Side-chain changes in a nanobody designed against chloroplast translation initiation factor IF-1

The target was chloroplast IF-1 from Pentapetalae, a small protein that helps start translation. The site combined strands, loops and a short helical stretch, and was rich in basic residues. All structures and binding outcomes were computed, and none was tested experimentally.

Target sequence: MKEQKWTHEGFITESLPNGMFRVRLDNEDLILGYVSGKIRRSFIRILPGDKVKIEVSRYDSSRGRIIYRLRNKDSKD

Starting nanobody, 123 residues: QVQLQESGGGLVQAGGSLRVSCAASGRTSSIYETAWFRQAPGKEREFLAAMNRDGDTYYGDSVRGRFTISRDYAKNSVDLQLDGLRPEDTAVYYCAASKYPLVSDEAEDYDYWGQGTQVTVSS

Here is the predicted structure of the unmutated complex.
Amino acid sequence: MKEQKWTHEGFITESLPNGMFRVRLDNEDLILGYVSGKIRRSFIRILPGDKVKIEVSRYDSSRGRIIYRLRNKDSKD
Amino acid sequence: QVQLQESGGGLVQAGGSLRVSCAASGRTSSIYETAWFRQAPGKEREFLAAMNRDGDTYYGDSVRGRFTISRDYAKNSVDLQLDGLRPEDTAVYYCAASKYPLVSDEAEDYDYWGQGTQVTVSS
């Protein structure tokens, strides 16, 4: 089986230029995230403080693909 | 808006080589990332290689060591050199581009797509 992408949870600490975000993972790692195409087309707005699911890139472990914004009663925002 | 056009596909014997090119037109200054994918009949679209604006490259596992992505600055094209071709490399080869600085092998993340160029490798 090919190596699979790791999925983590984290939160957005900062919005950056060019559609990038700084994300602190639950394991305390700090990485740069870009939103998935699905997120971009859904008009979901990602803001500092939001909780997200993110796939850490197997090509560059300092980068990740934000695949889901946690927006329900758990987030309260 | 950006238009992408692939060229260089064709018929080649096993063990042979081809070079496919992706020419971009329109608002090409908005492109951050260019990638190559392929799709064989009945299979999902497969990531091959990508190059960002800074010249950094990365490759899918199935083609590492055989395919080389490069930029032709004079033609403003991103090319994929296909070496050591095998019958299982037969597919439509697609160029894709994004206006965001991705590090992604997911087709859905790319904003612009070409129409594809057929590569056929005979045994």

Numbering ran sequentially along each chain, not by an antibody scheme. Each design altered one binder residue in the running best, initially the starting nanobody, whose CDR3 loop supplied most of the contacts.

The first design, D109I, replaced a CDR3 aspartate that formed a salt bridge and packed with target Arg65, hydrogen-bonded to the Gly37 backbone, and bonded through its own backbone to Arg40. The variant seemed, in prediction, to bind far less strongly than the running best. No reliable pose emerged, probably because isoleucine could neither pair with arginine nor accept a side-chain hydrogen bond.

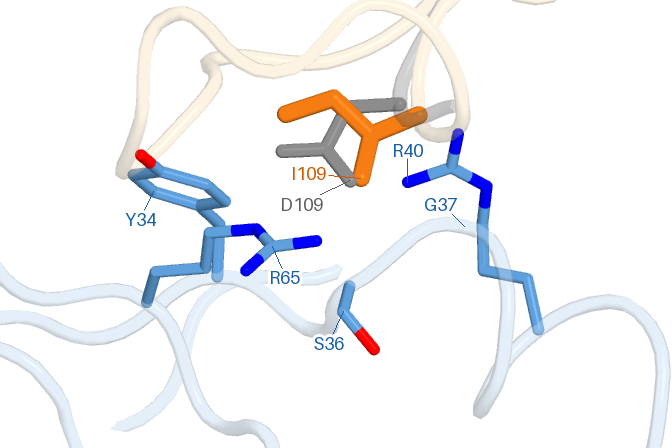
D109I laid onto the earlier pose near target Gly37, Arg40 and Arg65, with the old side chain gray, the new one orange and target residues blue. The close-ups each come from a single predicted structure, whose polar contacts are dashed; only those that persist from model to model count as bonds in the text.

Y100H changed a CDR3 tyrosine that packed against target Arg40. With this change, the complex was predicted to form less readily. The binder shifted pose, and His100 lay against target Tyr68. The smaller ring may have been a poorer partner for the arginine.

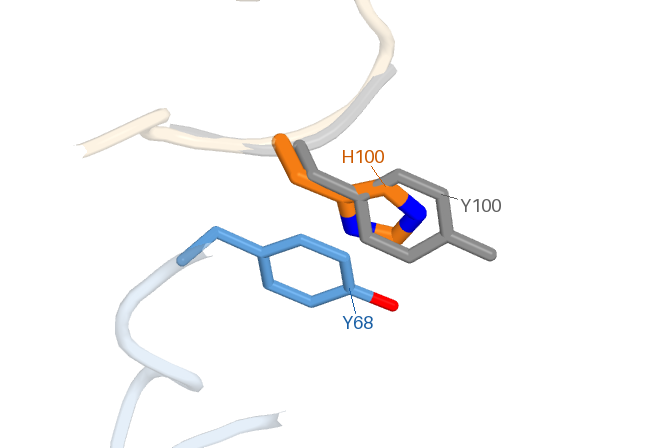
Y100H near target Tyr68, with the old binder laid onto the new pose.

D105T replaced a CDR3 aspartate that formed salt bridges with target Lys5 and Arg58, and hydrogen-bonded and packed with target Tyr59. It was predicted to make a poorer binder than the running best. Thr105 kept only the packing. Losing the charge pairing apparently outweighed relief of an unfavorable approach between binder Glu106 and target Glu55.

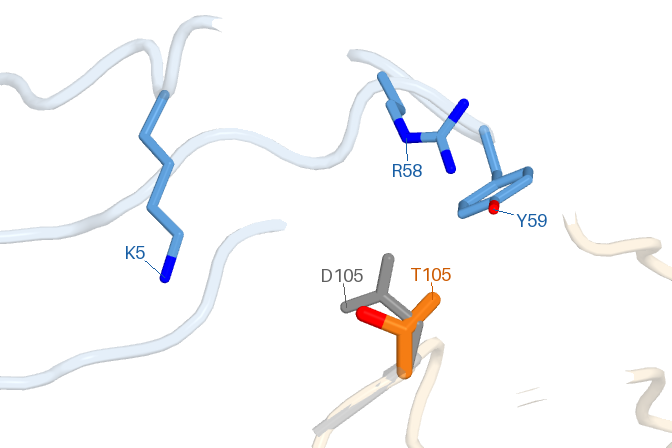
D105T with target Lys5, Arg58 and Tyr59.

Y100N again replaced the tyrosine resting on target Arg40. Its computed effect on binding was a large reduction. The complex could not be modelled with confidence. Together with the histidine result, this suggested a need for a broad aromatic face, which asparagine lacks.

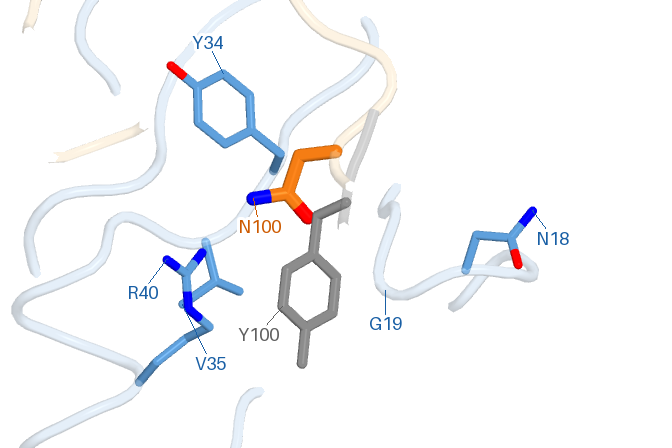
Y100N with target Asn18, Gly19, Tyr34 and Arg40.

Y110Q changed a CDR3 tyrosine that only grazed target Arg40. The variant's affinity was estimated to be lower than that of the running best. Gln110 remained peripheral, and binder Glu108 gained packing on target Lys38. These contacts did not explain the decline.

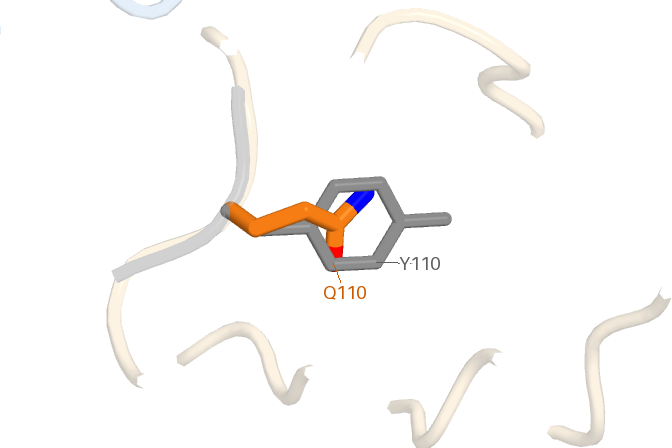
Y110Q, with no target residue close enough to draw.

S104A removed the hydroxyl from a CDR3 serine packed against target Tyr34. The modelled variant appeared to bind much less strongly than the running best. Ala104 kept the packing, but neighboring binder Val103 exchanged its backbone hydrogen bond to target Tyr34 for one to Ser57, against which it also packed. The hydroxyl may have helped hold the loop in register.

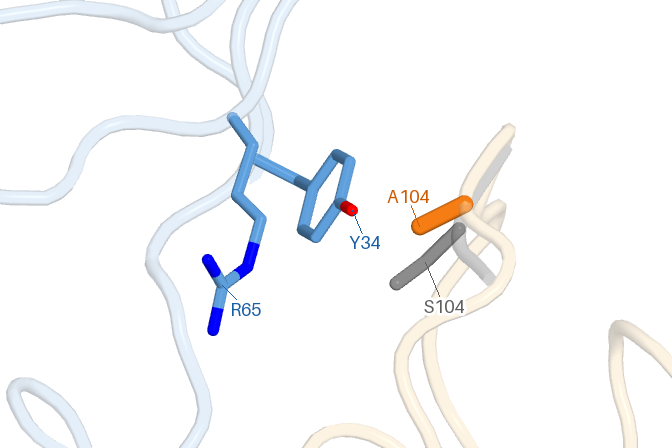
S104A with target Tyr34 and Arg65.

Y110M returned to the tyrosine at the fringe of target Arg40. The complex was expected to form less readily as a result. Met110 made similarly marginal contact. Since neither a polar nor a flexible hydrophobic residue substituted for it, the ring possibly supported the binder's own loop.

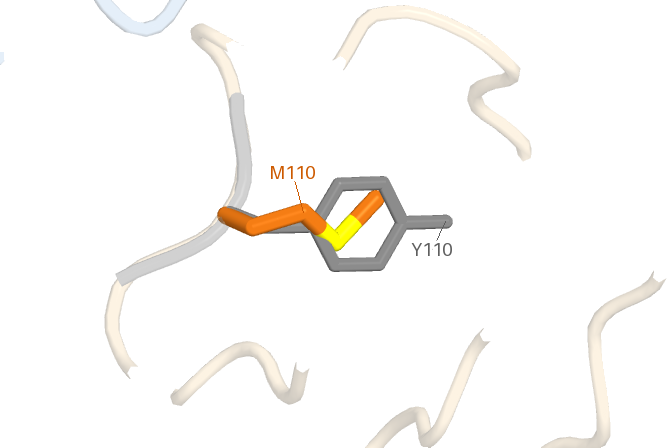
Y110M, with no target residue within drawing range.

D56R reversed the charge of a CDR2 residue that had no consistent contact with the target. It was predicted to make a better binder, and this design became the running best. Arg56 formed a salt bridge with target Asp60, despite lying near the like-charged Arg63. The long cationic side chain probably helped by reaching an acidic spot on this largely basic surface.

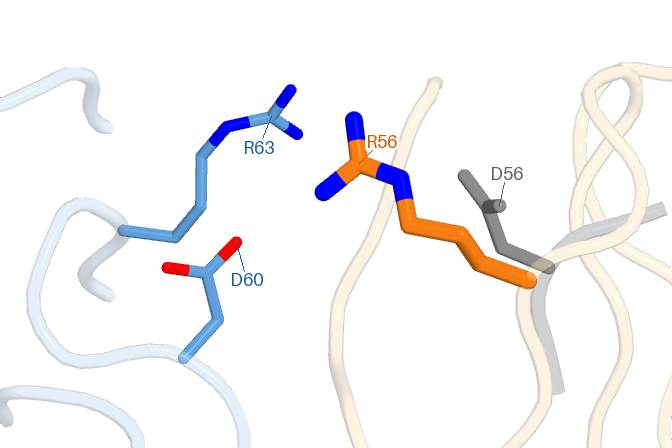
D56R with target Asp60 and Arg63.

Y59H, made on the D56R background, changed a CDR2 tyrosine that only brushed the target's own Tyr59. Its computed effect on binding was about neutral, and it was not kept. His59 touched the same residue just as lightly, consistent with a position that contributed little.

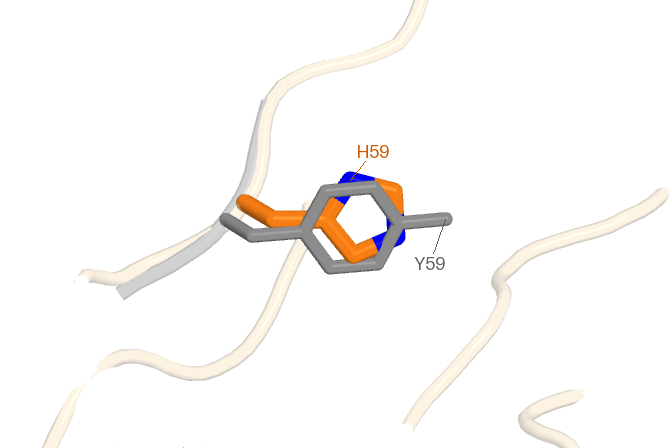
Y59H in the binder, with no target residue near enough to show.

D109Y replaced the aspartate that engaged target Gly37, Arg40 and Arg65. Affinity was estimated to be far below that of the running best. No dependable pose was found. Although tyrosine can hydrogen-bond, it is bulky and uncharged, and presumably could not stand in for a compact carboxylate.

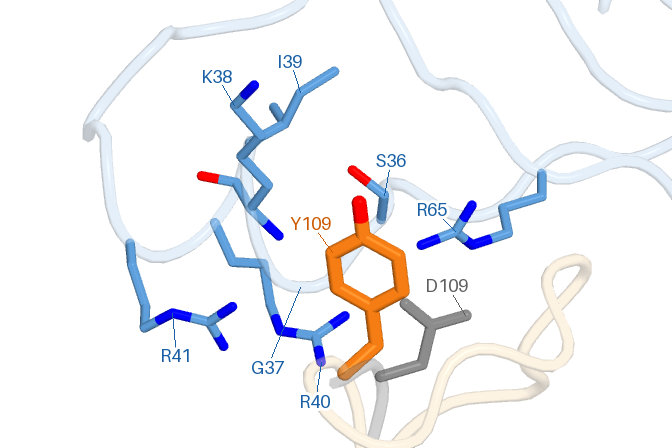
D109Y laid onto the earlier pose near target Gly37, Arg40, Arg41 and Arg65.

D105F put an aromatic ring in place of the aspartate contacting target Lys5, Arg58 and Tyr59. The variant seemed, by computation, to bind far less strongly than the running best. Phe105, like threonine, kept only the packing on Tyr59, again pointing to a need for negative charge. Elsewhere, binder Tyr32 lost target Asn18, and binder Pro101 lost its backbone hydrogen bond to Arg63. New contacts from binder Val103 to Ser57 and binder Asp109 to Tyr34 evidently did not compensate.

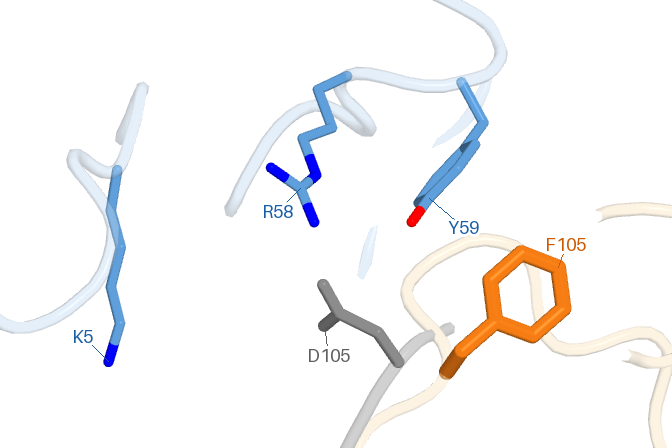
D105F with target Lys5, Arg58 and Tyr59.

L102I changed a CDR3 leucine that packed on target Tyr34. The complex was predicted to form more readily, and the change joined D56R in the running best. Ile102 packed on the same tyrosine, so the contacts alone did not account for the gain. Branching closer to the backbone may have stiffened the loop or improved the fit against the ring.

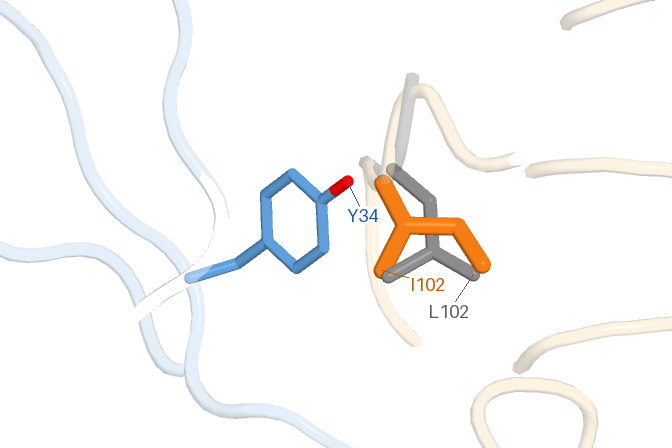
L102I with target Tyr34.

V103W enlarged a CDR3 valine that packed on target Tyr59, Asp60 and Arg63 and hydrogen-bonded through its backbone to Tyr34. It was predicted to leave the nanobody a much poorer binder than the running best. Trp103 still touched Asp60 and Arg63 but lost the Tyr59 packing and the hydrogen bond. The indole was probably too large to let the backbone seat properly.

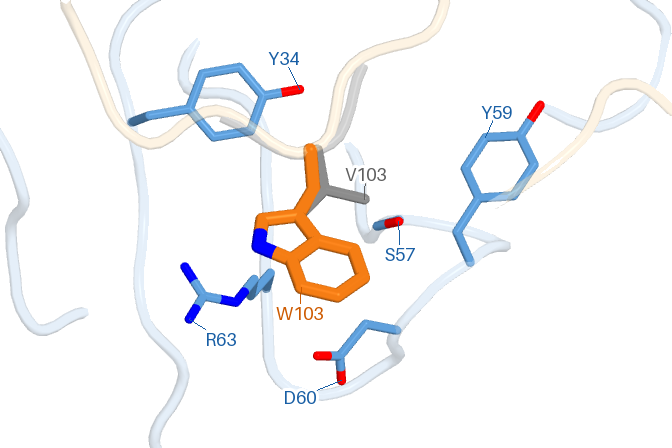
V103W with target Tyr34, Tyr59, Asp60 and Arg63.

S104R replaced the serine lying against target Tyr34. The modelled effect on binding was a steep reduction. No trustworthy pose was obtained. Arginine likely added unwelcome bulk and positive charge near target Arg65. Taken with the alanine result, this suggested that the position needed both small size and a hydroxyl.

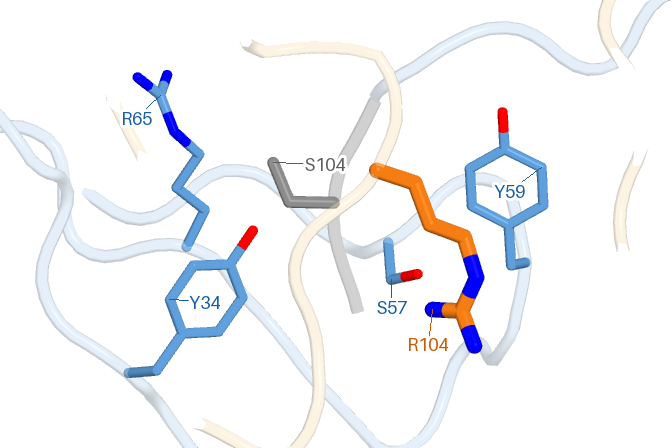
S104R with target Tyr34, Ser57, Tyr59 and Arg65.

D109L changed the aspartate that linked the loop to target Gly37, Arg40 and Arg65. Its affinity was estimated to be much lower than that of the running best. Again, no convincing pose resulted. Leucine resembles aspartate in shape, so missing charge and hydrogen bonding seemed a likelier cause than bulk, as fitted isoleucine and tyrosine too.

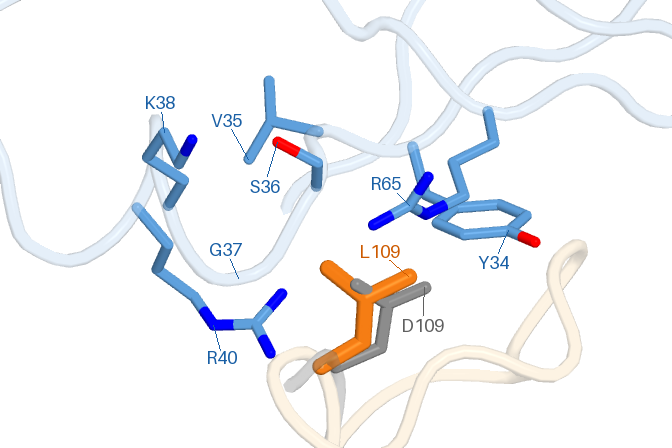
D109L laid onto the earlier pose near target Gly37, Arg40 and Arg65.

Y110K replaced a tyrosine that by then had no persistent target contact. The variant was predicted to bind less strongly than the running best. Lys110 also made no lasting contact, while binder Tyr32 lost its packing on target Asn18. As with glutamine and methionine, an indirect effect of losing the ring was plausible but unproven.

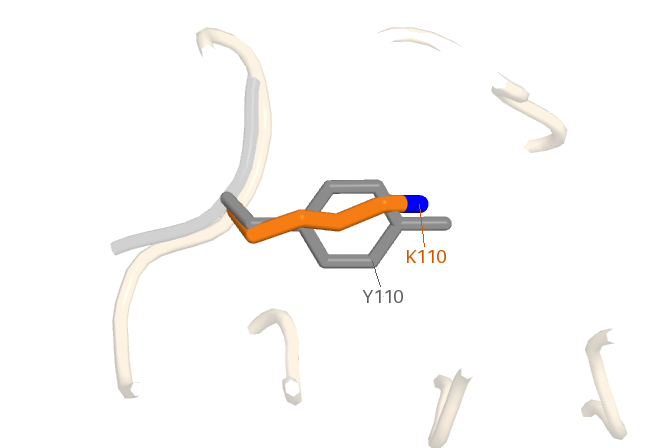
Y110K, with no target residue close enough to draw.

The best design overall carried D56R and L102I. It was predicted to bind far better than the starting nanobody, with a confidently modelled interface. The Arg56 salt bridge did not appear among the contacts of this final model, leaving that explanation tentative.

Final sequence: QVQLQESGGGLVQAGGSLRVSCAASGRTSSIYETAWFRQAPGKEREFLAAMNRDGRTYYGDSVRGRFTISRDYAKNSVDLQLDGLRPEDTAVYYCAASKYPIVSDEAEDYDYWGQGTQVTVSS

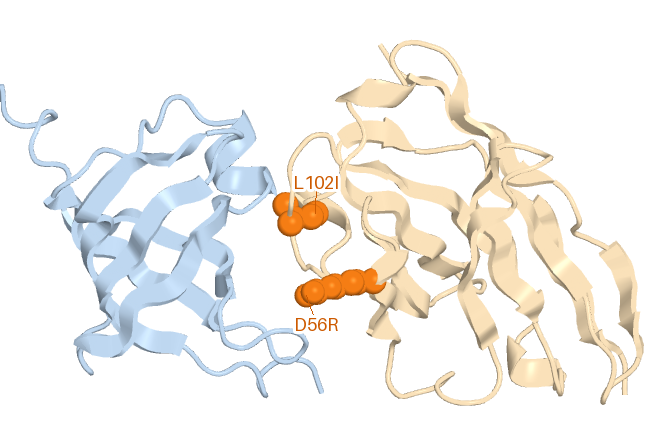
The whole final complex, with the target pale blue, the binder pale orange and the side chains changed by D56R and L102I as orange spheres.

The predictions favored a CDR3 that met the target's basic surface with acidic side chains: Asp105 against target Lys5 and Arg58, and Asp109 against Arg65 and the Gly37 backbone. Binder Glu44, Asp61, Glu106, Glu108 and Asp111 added salt bridges but were not varied. Around target Tyr34, the preferred binder residues were a branched hydrophobic Ile102, a compact Val103 with its backbone hydrogen bond intact, and a small, hydroxyl-bearing Ser104. Tyrosine was favored at binder position 100, against target Arg40, and at 110, despite little direct contact. Arginine was favored at binder position 56, near target Asp60, while position 59 tolerated histidine. The changes to avoid, by these predictions, were neutralizing Asp105 or Asp109, enlarging Val103 or Ser104, removing the Ser104 hydroxyl, and replacing Tyr100 or Tyr110.